# Binding a Pseudomonas dienelactone hydrolase family protein

A phenylalanine near the end of the target chain offered a broad aromatic surface beside a β-strand available for pairing. The target was a dienelactone hydrolase family protein from Pseudomonas, and its partner was a 77-residue minibinder.

Target sequence: SRGPHRPRRFPGRSFHGTLDTPDPAHARNIKGAVLVLDGASDPLVPREQLPAFAREMTDAGVDWQLTSYGGAVHSFTDPNAKVPGKMHYDARTSRRAFQAMDDLLAEVFA

Starting binder sequence: MRKLRPDPALPALGGLGLMNFRDRAAGVAVRDDDDPDRVVIIIFPIPYDPDRTPEEIERDAERLLREVLRRRRRRAA

Predicted starting complex, target first:
């Protein structure tokens, strides 16, 4: 019989303060299109994470895209972010990032 | 117009292992209720921060979801 095997909700499970085990099976469970919108000057995101992500997505056969926005730091889409060089709103970059999102949503859900 | 819903299976993305985005990403999965294989997942990478709570992460994701839905309504007009 069919249980309601909805996409898994993550009730109460947390990975606070623990490193996740690298597990290619998690990436293979990803269905659909993935879009990552990165601030290229974000001092809180080590740059080596991006090629590692790309490799993992590619190895898992995921439909993925990644865009790095030059000059943008952490929280560049949040109008309330006002810590220069660390977490700061960037109106032009925010518009570009959300445009990329809108384009993908329009394509997939047309 | 089809209703889009968040997909809490985002832990699979946060548990990608390579970036550990699940606890530190503001991300939203949007899918078609009539075709659950049509999913879009939007991620803003967030670094590891042991002081972030699950509530803060959920709030960021909810803000993103509201913006996604708002923008989709504007484009449908």
């Amino acid at each position: 019989s069919r249980g309601p095997h909805r996409p898994r909700r993550f009730p109460g499970r947390s990975f606070h303060g623990t490193l996740d085990t690298p597990d290619p099976a998690h990436a293979r469970n990803i269905k659909g299109a993935v879009l990552v919108l990165d601030g290229a000057s974000d001092p809180l995101v080590p740059r080596e994470q991006l090629p590692a992500f790309a490799r993992e997505m590619t190895d898992a056969g995921v439909d993925w895209q990644l865009t790095s926005y030059g000059g943008a730091v952490h929280s560049f889409t949040d109008p309330n972010a006002k810590v220069p060089g660390k977490m700061h709103y960037d109106a032009r970059t925010s518009r570009r990032a959300f445009q990329a999102m809108d384009d993908l949503l329009a394509e997939v859900f047309a | 117009m089809r209703k889009l819903r968040p997909d809490p299976a985002l832990p699979a993305l946060g548990g990608l292992g390579l970036m550990n985005f699940r606890d530190r990403a503001a991300g939203v999965a949007v899918r078609d209720d009539d075709d659950p294989d049509r999913v879009v997942i939007i991620i803003f990478p967030i670094p590891y921060d042991p002081d972030r709570t699950p509530e803060e992460i959920e709030r960021d994701a909810e803000r993103l979801l509201r913006e996604v839905l708002r923008r989709r309504r504007r484009r449908a007009a």

The binder's third strand paired with the backbone of target Ala33, Leu35 and Leu37. Binder Val40 lay against that phenylalanine, Phe109, while the binder's helix met target Phe98, Met101 and Asp102. Every structure and effect on binding here was computed, not measured.

## Methionine in place of Gly17, glutamate in place of Arg22

These mutations were predicted to be harmless, ranking about level with the start, which remained the running best. Neither binder position had held a steady target contact. Afterward, Met17 still had none, and Glu22 only grazed target His16.

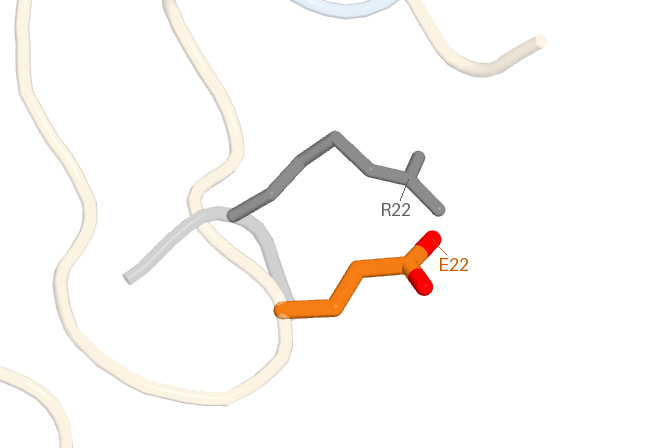
Glutamate (orange) in place of Arg22 (gray), with the old binder overlaid on the new pose; target residues, blue elsewhere, were too distant to draw. Here and below, any dashes link polar atoms that lie close in one sampled model; the description keeps to bonds found in a majority of the models.

## Proline in place of Asp32, leucine in place of Ile41, aspartate in place of Pro54

This design ranked lower than the start. Binder Asp32 had touched target Phe109, and Ile41 had paired with the target strand, while Pro54 had no steady partner. The variant could not be placed reliably, so its contacts offered no explanation.

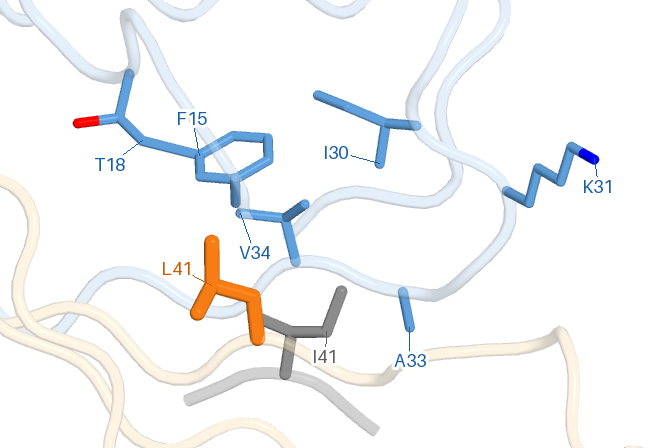
Leucine in place of Ile41, with target Ile30, Ala33 and Val34.

## Aspartate in place of Pro8, serine in place of Arg22, tryptophan in place of Asp32

Together these loop mutations were predicted to be harmful, and the pose was again uncertain. Only Asp32 had steadily touched the target. Both designs that replaced it fell, but neither isolated its effect.

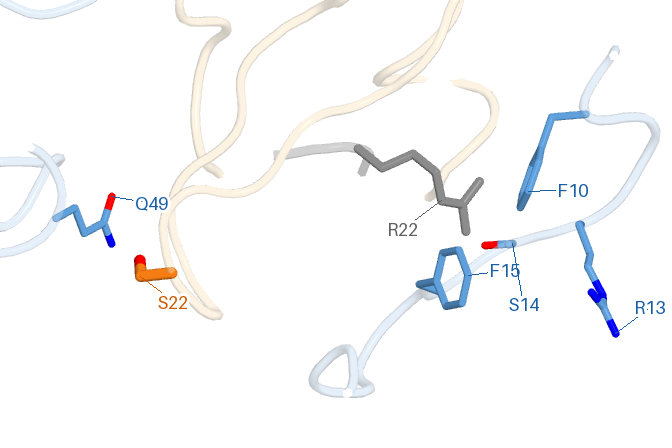
Serine in place of Arg22, overlaid on the earlier pose, with target Arg13, Ser14 and Phe15.

## Proline in place of Leu16, alanine in place of Ile43

The pair ranked far higher and became the running best. Binder Ala43 gave up isoleucine's contact with target Val36 but kept the backbone hydrogen bonds to target Leu35 and Leu37, which require no large side chain. Loop position 16 had no steady contact before or after. A smaller strand residue or a stiffer loop may have let the binder settle into its new pose.

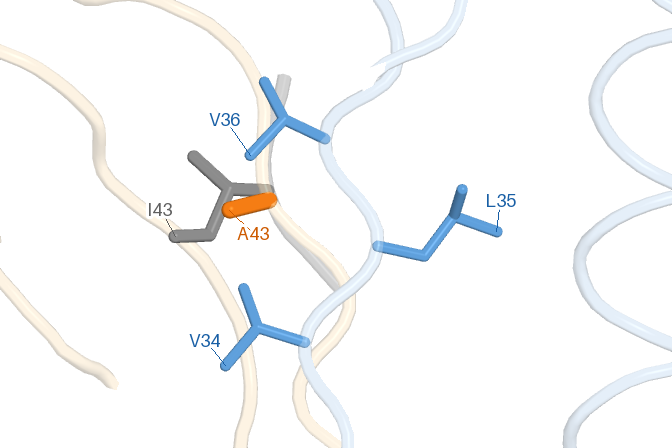
Alanine in place of Ile43, beside target Val34, Leu35 and Val36.

## Proline in place of Gly15, glutamate in place of Arg63, leucine in place of Arg72

Predicted to be helpful as a set, these mutations were carried forward. On the binder helix, Glu63 lost arginine's salt bridge to target Asp78. Leu72 only brushed target Met101 and Leu105, whereas arginine had rested on Leu105 and Phe109. Position 15 stayed without a steady contact. The benefit may have come from the shifted pose, which brought binder Asp60 and Leu64 against target His74.

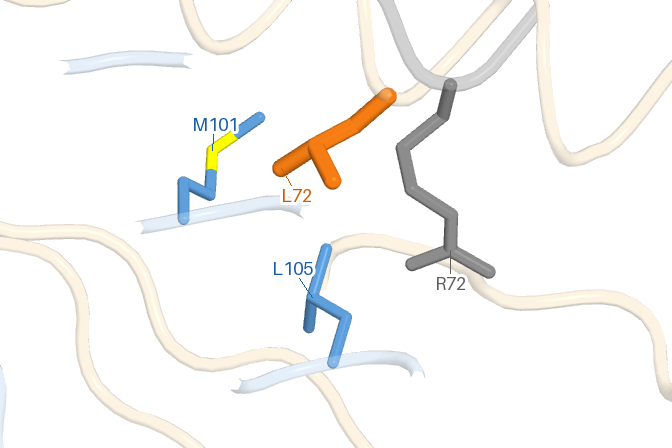
Leucine in place of Arg72, near target Met101 and Leu105, with the old binder overlaid on the new pose.

## Glycine in place of Pro15, leucine in place of Pro16, alanine in place of Phe44

This design ranked lower than the running best. The ring of binder Phe44 had covered target Leu37, Phe76 and Thr77; alanine's methyl group scarcely reached target Val36 and Leu37. Lost packing was a plausible cause, although removing the prolines probably also loosened the loop.

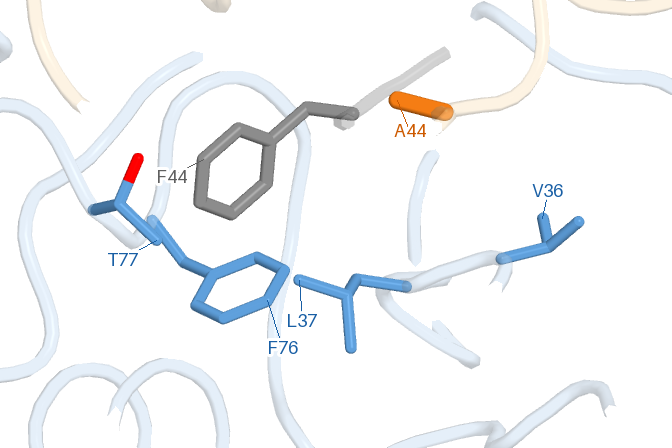
Alanine in place of Phe44, with target Val36, Leu37, Phe76 and Thr77.

## Methionine in place of Gly14, asparagine in place of Arg31

The pair was predicted to be very harmful. Binder position 31 traded a glancing contact with target Phe109 for a backbone hydrogen bond to target Pro11, while position 14 remained unengaged. Binder Asp60 left target His74, and new pairing near the target's amino terminus apparently did not compensate.

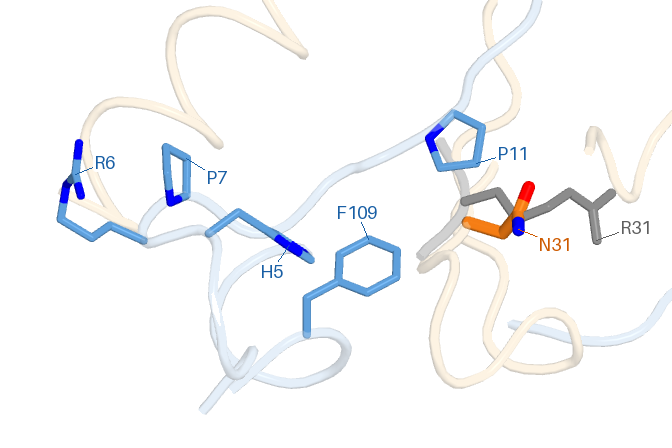
Asparagine in place of Arg31, with target Pro7, Pro11 and Phe109.

## Tyrosine in place of Glu67

This single mutation ranked lower. Glutamate on the binder helix had rested against target Phe98, whereas tyrosine met target Asp78 and Pro79. The bulky ring may have favored a poorer seating of the helix.

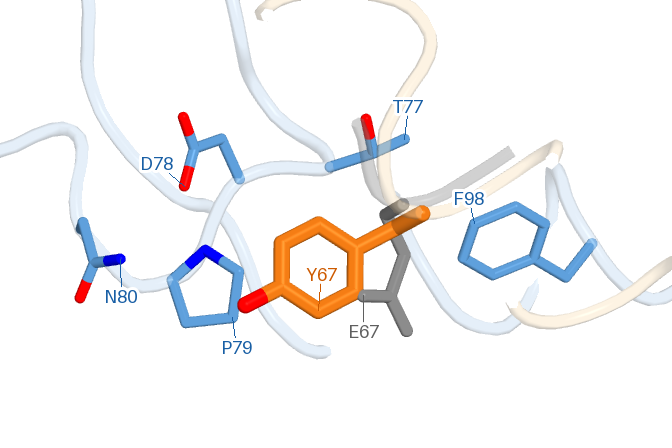
Tyrosine in place of Glu67, with target Asp78, Pro79 and Phe98.

## Threonine in place of Ile42

The design ranked far lower. Binder Ile42 had nestled against target Leu35 and Met101; threonine kept Met101 but exchanged Leu35 for Leu37. Both side chains are β-branched and suit a strand, so the penalty probably arose from putting a smaller, polar group on a hydrophobic surface.

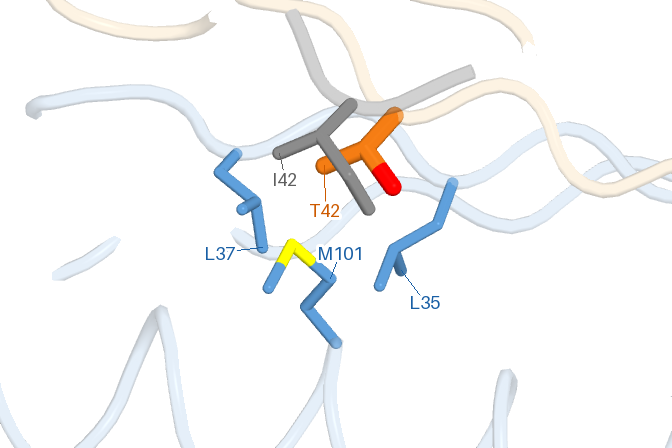
Threonine in place of Ile42, among target Leu35, Leu37 and Met101.

## Asparagine in place of Arg31, alanine in place of Ile41, tryptophan in place of Pro47

This combination was predicted to be strongly harmful. Binder Ala41 preserved the strand pairing but lost target Val34, and Trp47 skimmed target His74 where proline had contacted Leu44. Binder Asn31 again bonded to target Pro11. With several contacts disturbed, no single mutation could be blamed.

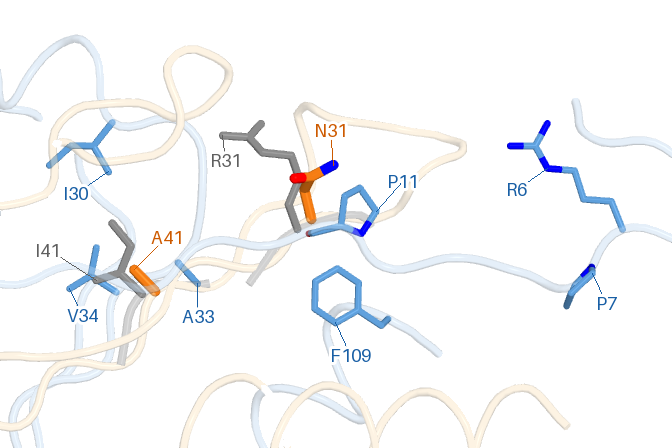
Alanine in place of Ile41 and asparagine in place of Arg31, with target Pro11, Ala33, Val34 and Phe109.

## Valine in place of Pro47

Valine ranked far lower, although it touched target Leu44 just as proline had. Elsewhere, binder Arg24 and Asp60 lost their respective hydrogen bonds to target Gln49 and His74. Proline's ring restricts the backbone, so its value may have lain in shaping the loop after the third strand.

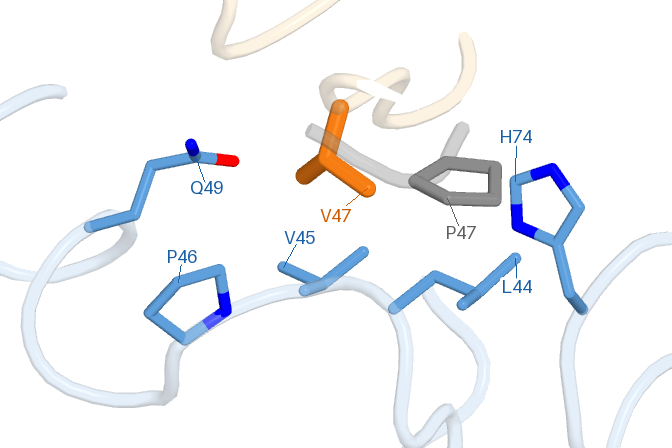
Valine in place of Pro47, with target Leu44, Gln49 and His74.

## Glutamate in place of Ile42, lysine in place of Leu64

These mutations were predicted to be severely harmful, and no dependable pose emerged. Binder Ile42 had met target Leu35 and Met101, and binder Leu64 had met target His74 and Ser75. Burying charge is costly, which would agree with the threonine result at position 42, but the lysine could also have contributed.

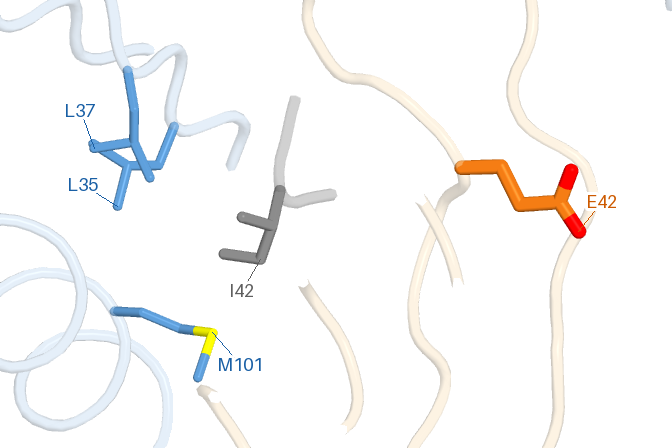
Glutamate in place of Ile42, overlaid on the earlier pose, with target Leu35, Leu37 and Met101.

## Arginine in place of Val39

This design ranked higher and became the running best. Binder Arg39 retained valine's backbone hydrogen bond to target Ala33 and added packing against target Lys31 and Gly32. No salt bridge appeared, so the gain probably reflected arginine's reach more than its charge.

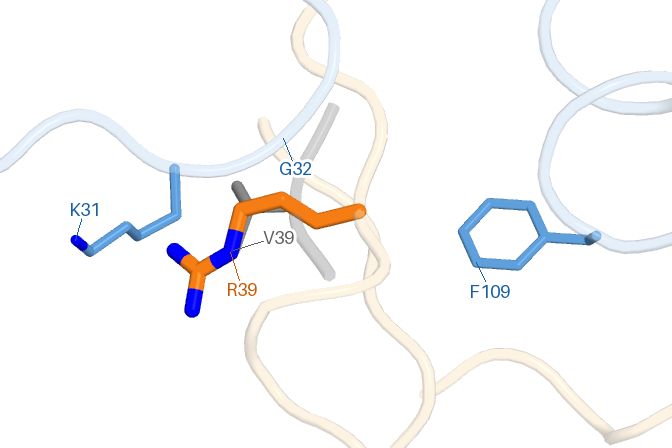
Arginine in place of Val39, with target Lys31, Gly32 and Phe109.

## Proline in place of Asn20, arginine in place of both Ile57 and Glu67

The set ranked far lower than the new running best. Binder Asn20 had hydrogen-bonded to target His16; proline lost that bond and merely grazed target Phe53 and Glu56. Binder Arg67 still touched target Phe98, and position 57 had no steady contact either way. Proline may have distorted the first strand, though its effect was not isolated.

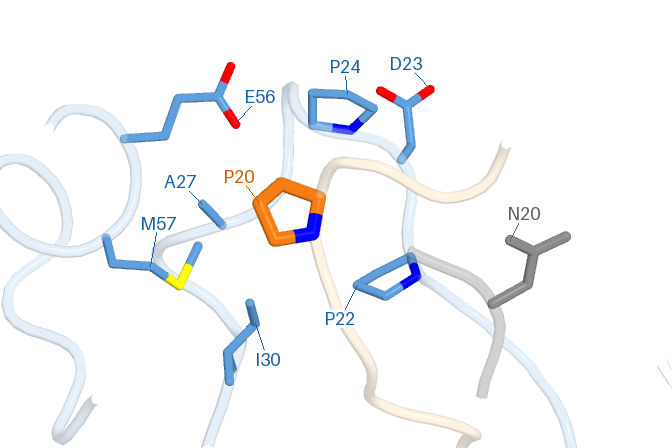
Proline in place of Asn20, near target Pro22, Ile30 and Glu56, with the old binder overlaid on the new pose.

## Serine in place of Gly17, arginine in place of Glu67

The pair was predicted to be harmful. Binder Ser17, like glycine, made no steady contact, while Arg67 kept target Phe98 and added Pro79. The cost may have lain elsewhere, since binder Tyr48 and Asp60 lost their respective hydrogen bonds to target Gln49 and His74.

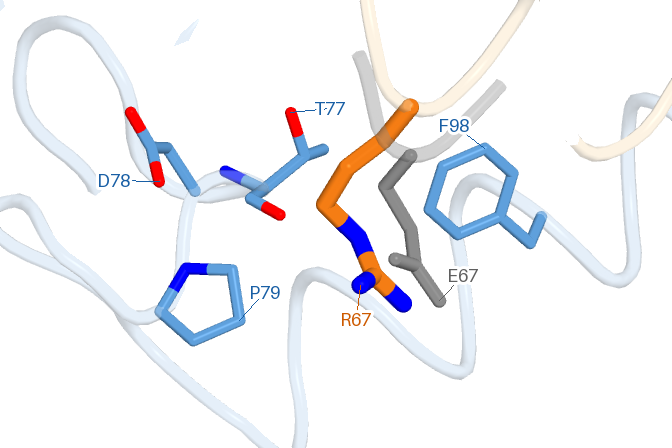
Arginine in place of Glu67, with target Thr77, Asp78, Pro79 and Phe98.

## Serine in place of Gly17, valine in place of Arg24, leucine in place of Phe44

This design ranked far lower. Binder Val24 still touched target Gln49 but lacked the earlier backbone hydrogen bond, and Ser17 stayed unengaged. Binder Leu44 retained target Leu37 but, like alanine, missed Phe76 and Thr77. Both replacements suggested a need for the ring, though neither was tested alone.

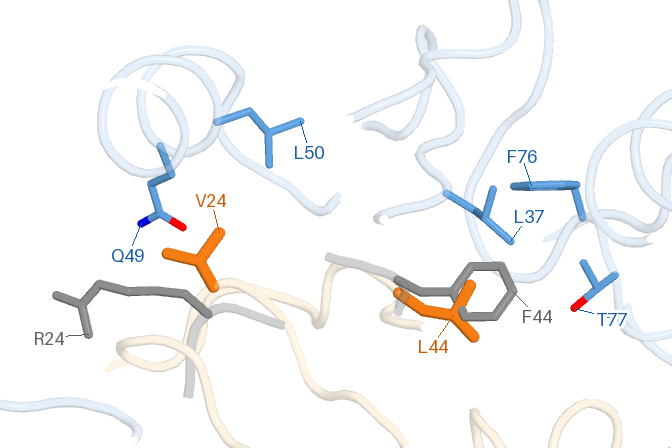
Leucine in place of Phe44 and valine in place of Arg24, with target Leu37, Gln49, Phe76 and Thr77.

## Arginine in place of Glu67

On its own, this mutation ranked lower. Binder Arg67 left target Phe98 and only brushed target Thr77, Asp78 and Pro79. The hydrogen bonds from binder Tyr48 and Asp60 vanished again, suggesting that arginine could unsettle the interface without the serine. Like tyrosine, it added bulk and removed a negative charge; the contacts did not reveal which mattered.

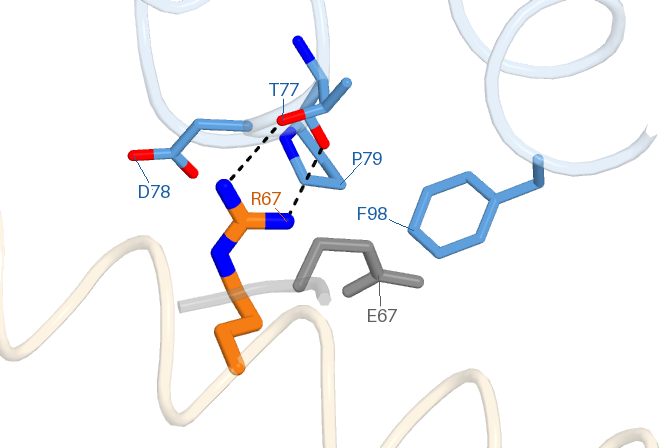
Arginine in place of Glu67, shown beside target Thr77, Asp78, Pro79 and Phe98.

## The resulting binder

The best design was the one that introduced arginine in place of Val39. It also carried proline in place of Gly15 and Leu16, alanine in place of Ile43, glutamate in place of Arg63 and leucine in place of Arg72. It ranked far higher than the start, with a confidently predicted interface.

Final binder sequence: MRKLRPDPALPALGPPGLMNFRDRAAGVAVRDDDDPDRRVIIAFPIPYDPDRTPEEIERDAEELLREVLRRLRRRAA

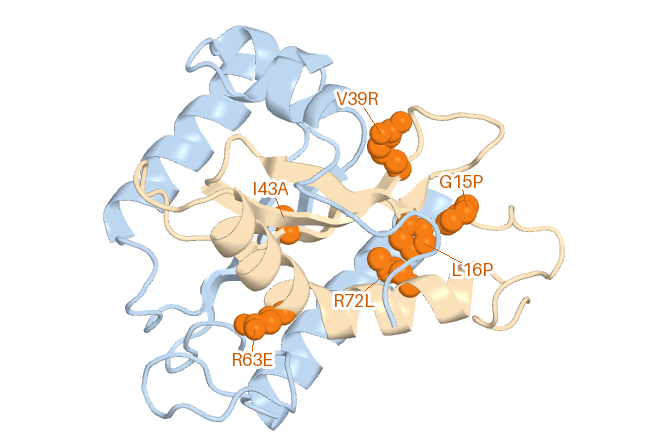
The final complex, with the target pale blue, the binder pale orange and the mutated side chains as orange spheres.

The predictions favored a binder strand, positions 39 to 43, paired with target Ala33, Leu35 and Leu37 and supported by hydrophobic side chains. Binder Val40 met target Leu105 and Phe109, Ile42 met target Leu35 and Met101, and aromatic Phe44 reached target Phe76 and Thr77. A long arginine suited position 39, small alanine sufficed at 43, and proline was preferred at 47.

Around that strand, the favored arrangement held binder Asp60 and Leu64 against target His74, binder Glu67 against target Phe98, and the backbones of binder Arg24 and Tyr48 against target Gln49. The predictions argued against polar residues at 42, tyrosine or arginine at 67, replacing Pro47 and, less certainly, shrinking Phe44 or placing asparagine at 31.